The target is a eukaryotic protein containing the C-terminal domain of the gamma subunit of eIF2, a translation initiation factor. Its binding site is a surface of beta strands and adjoining loops, where hydrophobic and charged side chains lie close together.

Target sequence: MLDLFPEVFGELEVNFFLLRRLIGVRTKGSEKQGKVSKLTKGEILMLNIGSMSSGARVIAVKNDLAKLQLTSPVCTSKGEKIALSRRVEKHWRLIGWGMIQAGTTIEVPPCPL

Starting design, a 65-residue minibinder with three helices: GPSKVEEAAELFSKIADKQAERYAKKGNPKKAEEILKHFKEFKKFLAELFASDESIKDLKAEAED

In silico complex, binder last:
């Protein structure tokens, strides 16, 4: 029998694609209110990771790869699909999507002695 | 419903095609191919998340731009 243990990640490296404009925000001729700006180091995102979700802080961005520190550890795997959202006017709005390329796992802490 | 999931999936496919074309025009055909390959896997996931009247209206606007 294979011993397959689910991995719990505290940090993810994701390959991502950003929308040009926010979905669900309507602007007539206003260029900046609906535009999706690039990811900024330090900003907070909401991720949909498969069927789960977690907040995430952007640690680093290089081209289409981002390193994200999760606020809630998530059980997931390499290749899992994600959706990225940014808070705009007090609402989470989809800004892009991507795929998990790598992650930093965490272990269940041992009982303190 | 089912037709909304199918409609959302078609709209996301159009959006992916436009993004791939942008990269190809910028001289990055490898990225264009990568986008289309990975998006094929995302189509159902995104369509299920966005199968509503409001989302479909927004997707149409993005796909046409």
């Amino acid at each position: 029998m294979l011993d397959l243990f689910p991995e719990v990640f505290g940090e993810l490296e994701v390959n991502f694609f950003l929308l040009r404009r926010l979905i669900g925000v309507r602007t007539k001729g206003s260029e900046k209110q609906g535009k999706v700006s690039k990811l900024t180091k330090g900003e907070i995102l909401m991720l949909n990771i498969g069927s789960m979700s977690s907040g995430a802080r952007v640690i680093a961005v290089k081209n289409d790869l981002a390193k994200l520190q999760l606020t809630s550890p998530v059980c997931t795997s390499k290749g899992e699909k994600i959706a990225l959202s940014r808070r705009v006017e007090k609402h989470w709005r989809l800004i892009g999507w991507g795929m998990i390329q790598a992650g930093t796992t965490i272990e269940v802490p041992p009982c303190p002695l | 419903g089912p037709s909304k999931v199918e409609e959302a999936a078609e709209l996301f496919s159009k959006i992916a095609d436009k993004q791939a074309e942008r990269y190809a025009k910028k001289g990055n055909p490898k990225k264009a191919e990568e986008i289309l390959k990975h998006f094929k896997e995302f189509k159902k996931f995104l369509a299920e998340l966005f199968a509503s009247d409001e989302s479909i209206k927004d997707l149409k606007a993005e796909a046409e731009d």

All structures and outcomes here were computed, so every statement about binding rests on prediction rather than measurement.

At the start, the binder's second helix lay across the strands, with F39, F42 and L46 against the target's W97 and F45 against its G50 and K81 to A83. From the first helix, F12 also met W97. The third helix reached the loop running from the target's R21 to G24. Each candidate was made from, and compared with, the best design so far, called the working design.

The first candidate, L59T in the third helix, had a neutral predicted effect. Leucine had only grazed the target's I23, whereas the smaller threonine packed against it in a shifted pose. The binder's L11, I15 and F42 also found new contacts, but the rearrangement brought no net benefit, and the starting design stayed in place.

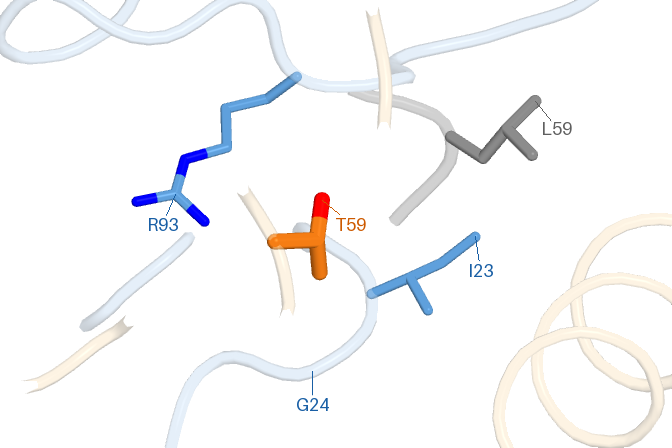
L59T near the target's I23, G24 and R93, with the old binder overlaid on the new pose, the old side chain gray, the new one orange and target residues blue. These views use one predicted model apiece and draw its polar contacts as dashes; the text goes by what most predictions agree on, which may be fewer bonds.

With E62Y, in the same helix, the predicted effect was positive. Glutamate had formed a salt bridge with the target's R21. Tyrosine instead hydrogen-bonded to that residue's backbone and packed against R21, L22 and I23. An exposed salt bridge competes with water, so a ring that covered the loop's hydrophobic surface while keeping a polar contact was probably the better match. E62Y entered the working design.

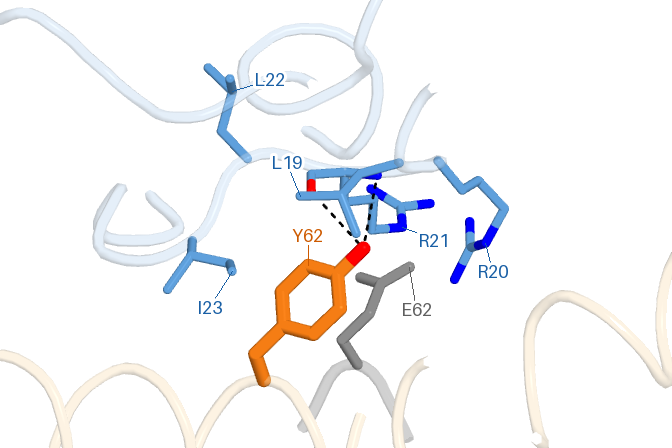
E62Y beside the target's loop from L19 to I23.

Q19D/F45Y made no appreciable difference to predicted binding. In the first helix, aspartate lost glutamine's hydrogen bond to the backbone of the target's L18 and only brushed R20. In the second, tyrosine added hydrogen bonds to the backbone at the target's N48 and G50 but gave up phenylalanine's contact with A83. Gains and losses may have cancelled, and neither substitution was kept.

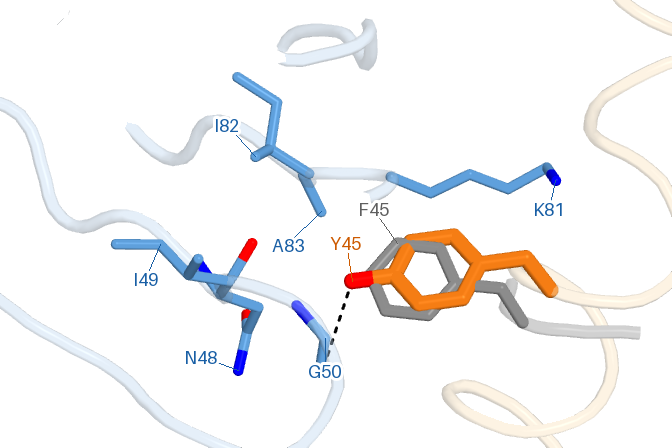
F45Y among the target's N48 to G50 and K81 to A83.

The predicted effect of F42K was negative. Phenylalanine had rested on the target's K81, W97, G98 and M99, and with lysine the binder could not be placed reliably. That left no contacts to interpret, though a positive charge beside K81 on a largely hydrophobic patch was a plausible cause.

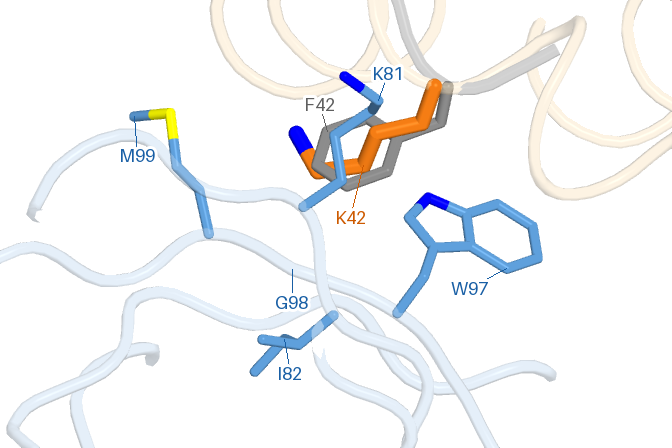
F42K with the target's K81, I82 and W97 to M99.

K31N, near the start of the second helix, had a negative predicted effect. Lysine had made only glancing contact with the target's F17, and asparagine had no consistent partner. So small a change in contacts did not explain the result, and lysine stayed.

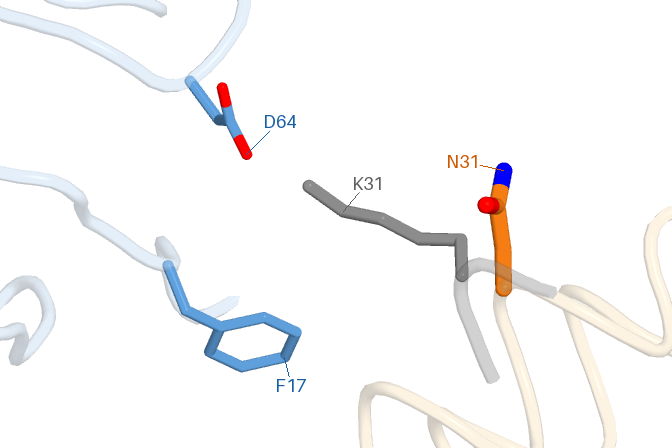
K31N near the target's F17 and D64.

For F42Q, the predicted effect was neutral. Glutamine kept phenylalanine's packing on the target's K81 and W97, lost M99, and formed a hydrogen bond to the backbone of G98. The binder's H38 also gained a hydrogen bond to the target's N15. An aromatic ring thus seemed dispensable here, and lysine's charge looked more suspect. The working design retained F42.

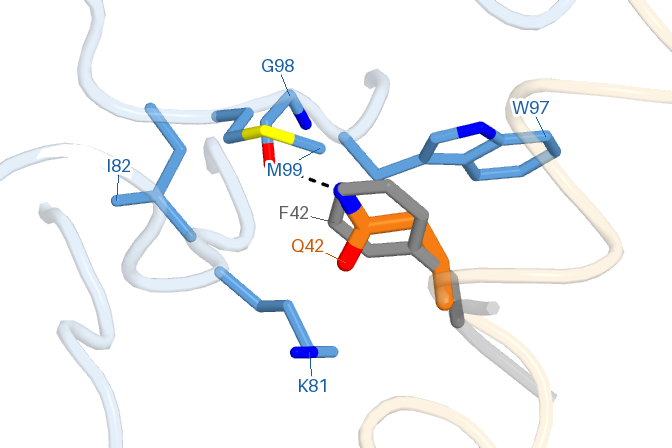
F42Q with the target's K81, I82 and W97 to M99.

Q19A/L46Y produced a strongly negative predicted effect. Glutamine had bonded to the backbone of the target's L18 and leucine had packed on W97, but this candidate had no trustworthy pose. Alanine cannot make that side-chain bond, and tyrosine may have crowded the second helix's contact face. The blame could not be divided, and both were dropped.

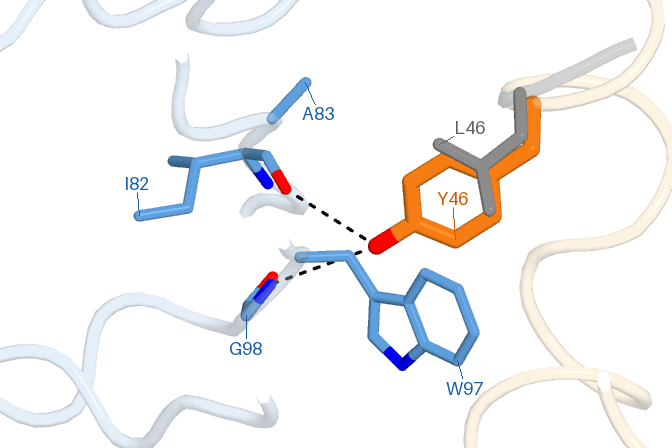
L46Y near the target's I82, A83, W97 and G98.

Y62N was negative in its predicted effect. Asparagine replaced neither tyrosine's packing on the target's R21 to I23 nor its backbone hydrogen bond, and the binder adopted a different pose. The short amide apparently lacked the reach and surface to hold this loop, so tyrosine remained.

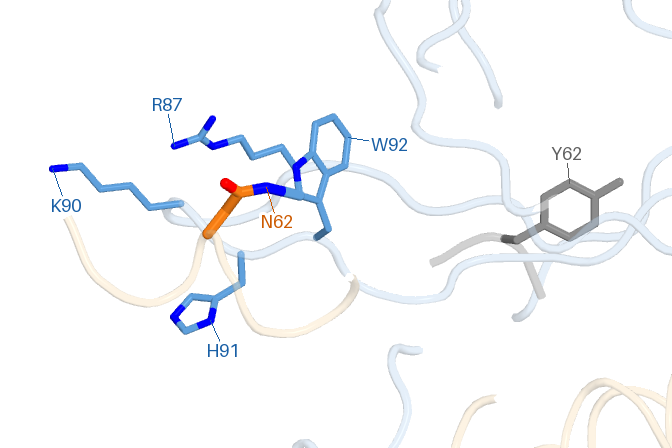
Y62N with the target's R87, K90, H91 and W92, the old binder overlaid on the new pose.

A16I, in the first helix, had a large positive predicted effect. Alanine had made no lasting contact, whereas isoleucine reached the target's W97. The binder's I35 also met W97, and its Q19 gained a hydrogen bond to the backbone of the target's R20. The branched hydrocarbon probably filled a gap beside the tryptophan ring, shielding more of it from water. A16I was carried forward.

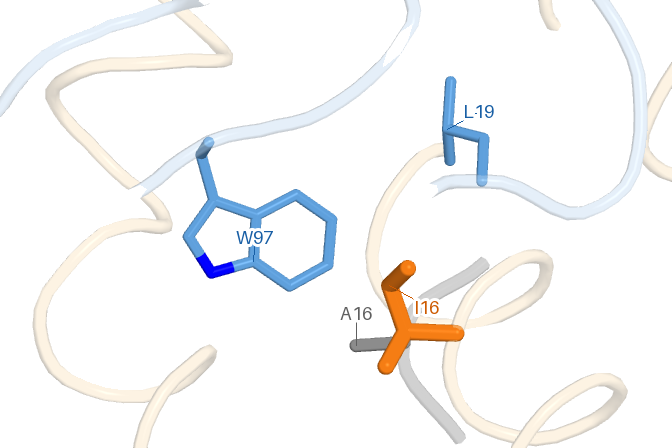
A16I next to the target's L19 and W97.

For R22K/D58S, the predicted effect came out negative. Lysine, like the arginine before it, packed on the target's R20 and kept two positive charges close together. In the third helix, serine only skimmed the target's I23 and G24, where aspartate had packed on G24. A looser hold on the loop may have mattered, but neither substitution was tested alone, and neither was kept.

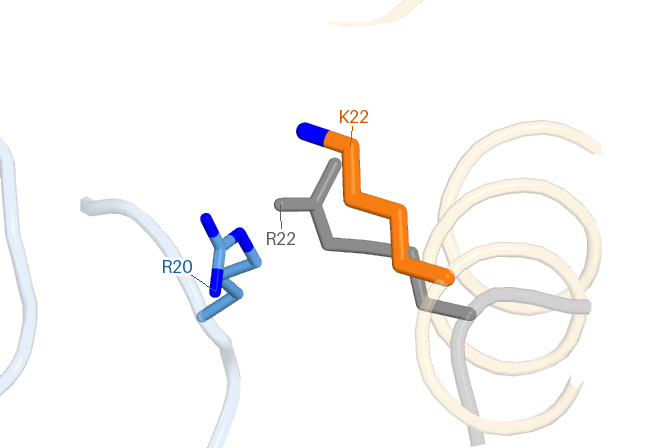
R22K beside the target's R20.

S13A/F39V gave a positive predicted effect. Position 13 had no regular target contact before or after, and valine lost phenylalanine's packing on W97. Elsewhere, the binder's Q19 moved onto W97, giving up contacts with L19 and R20, and its K31 formed a salt bridge with the target's D64. Alanine may have stabilized the first helix, or the smaller valine may have let its neighbors settle. Both joined the working design, with the credit unresolved.

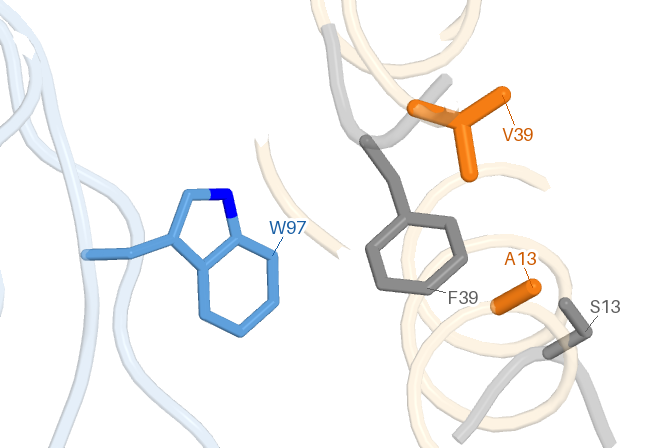
S13A/F39V with the target's W97.

The reversal I16A had a strongly negative predicted effect. Isoleucine's contact with the target's W97 vanished, as did the binder's Q19 contact with W97 and its L46 contact with L94. This supported the idea that I16, which was retained, helped seat the surrounding interface.

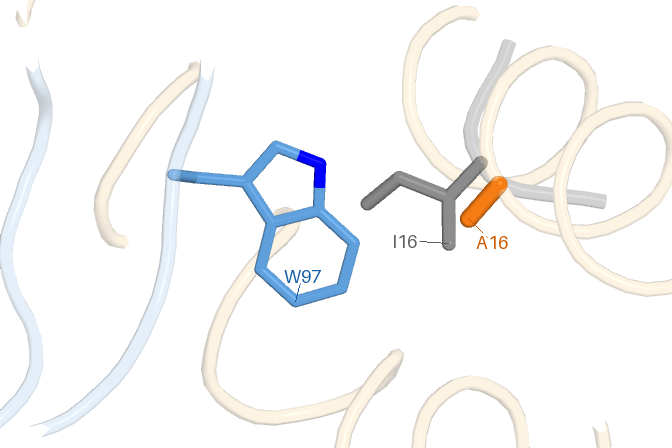
I16A near the target's W97.

When K31N was tried on the updated working design, its predicted effect was negative. Lysine now packed on the target's F17 and D64 and formed a salt bridge with D64, while asparagine offered only a hydrogen bond to D64. Lysine's length and charge seemed to suit this site, although the salt bridge could not account for the earlier K31N result, which came before that bridge had formed.

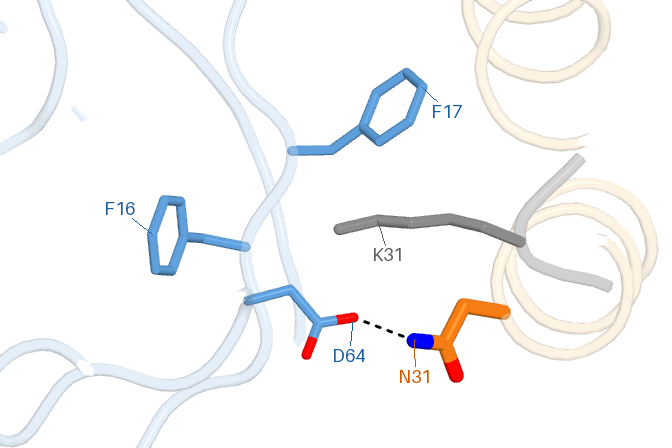
K31N with the target's F16, F17 and D64.

For K31N/F50Y, the predicted effect was negative and large. Asparagine touched the target's F17 but again exchanged the D64 salt bridge for a hydrogen bond. At the far end of the second helix, tyrosine kept phenylalanine's contact with the target's L94 and lost A83. Since K31N alone had cost less, F50Y probably added to the damage, perhaps because its hydroxyl fitted poorly on a nonpolar patch. Both were discarded.

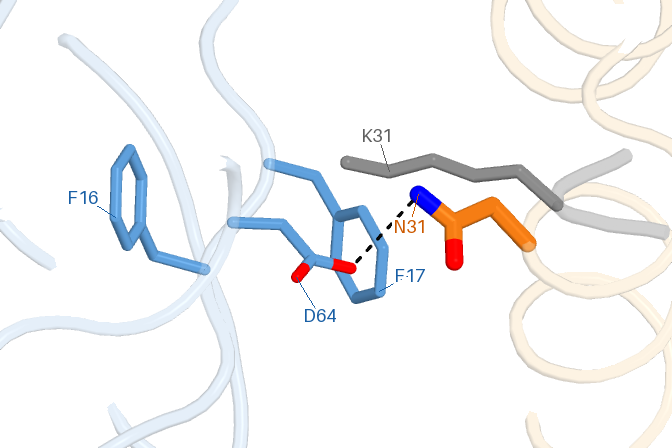
K31N, from K31N/F50Y, with the target's F16, F17 and D64.

I35L left predicted binding essentially unchanged. Leucine kept isoleucine's packing on the target's F17 and also reached W97, while the binder's E41 gained a salt bridge with the target's K81. Either aliphatic shape appeared to fit, and the extra contacts brought no clear advantage, so I35 stayed.

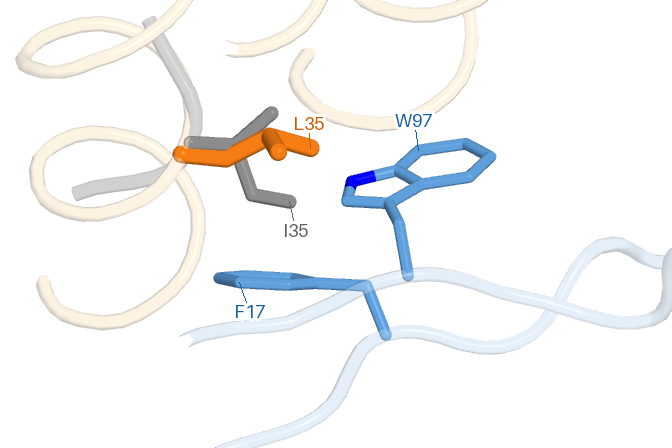
I35L with the target's F17 and W97.

I16Y carried a large negative predicted effect. Tyrosine packed on the target's W97 just as isoleucine had, so the contacts alone did not explain the loss. Taken with the alanine results, it suggested a space of limited size, which alanine underfilled and a rigid, hydroxyl-bearing ring fitted badly. Isoleucine was kept.

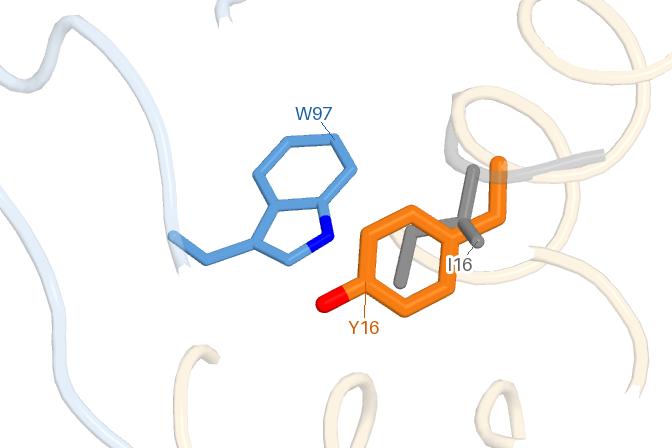
I16Y against the target's W97.

The best design overall was therefore S13A/A16I/F39V/E62Y. Its interface was modelled with confidence, and its predicted binding was far better than that of the starting design.

Final sequence: GPSKVEEAAELFAKIIDKQAERYAKKGNPKKAEEILKHVKEFKKFLAELFASDESIKDLKAYAED

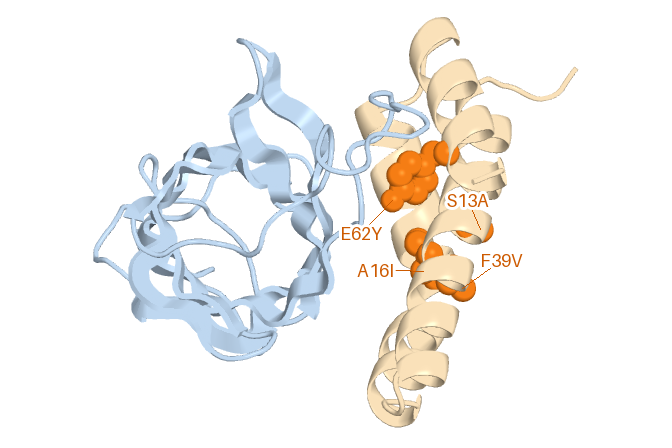
The whole final complex, with the target pale blue, the binder pale orange and the side chains that differ from the start shown as orange spheres.

The predictions favored a binder that enclosed the target's W97 with well-fitted side chains, from positions 16, 19, 42 and 46. Position 16 was especially selective, strongly preferring isoleucine to alanine or tyrosine. Position 42 accepted phenylalanine or uncharged glutamine, and position 35 either isoleucine or leucine against the target's F17. The binder's F45 covered the patch around the target's G50 and I82, and F50 covered A83 and L94. Around this core, the predictions favored tyrosine at 62, to pack along the target's R21 loop and bond to its backbone, and lysine at 31, within reach of the target's F17 and D64.

They disfavored lysine at 42 and asparagine at 31 or 62. Tyrosine at 46 or 50 and the R22K/D58S pair also looked worth avoiding, though that evidence came only from combined substitutions. More contacts did not reliably improve predicted binding, and how well a side chain fitted seemed to matter more than its bulk.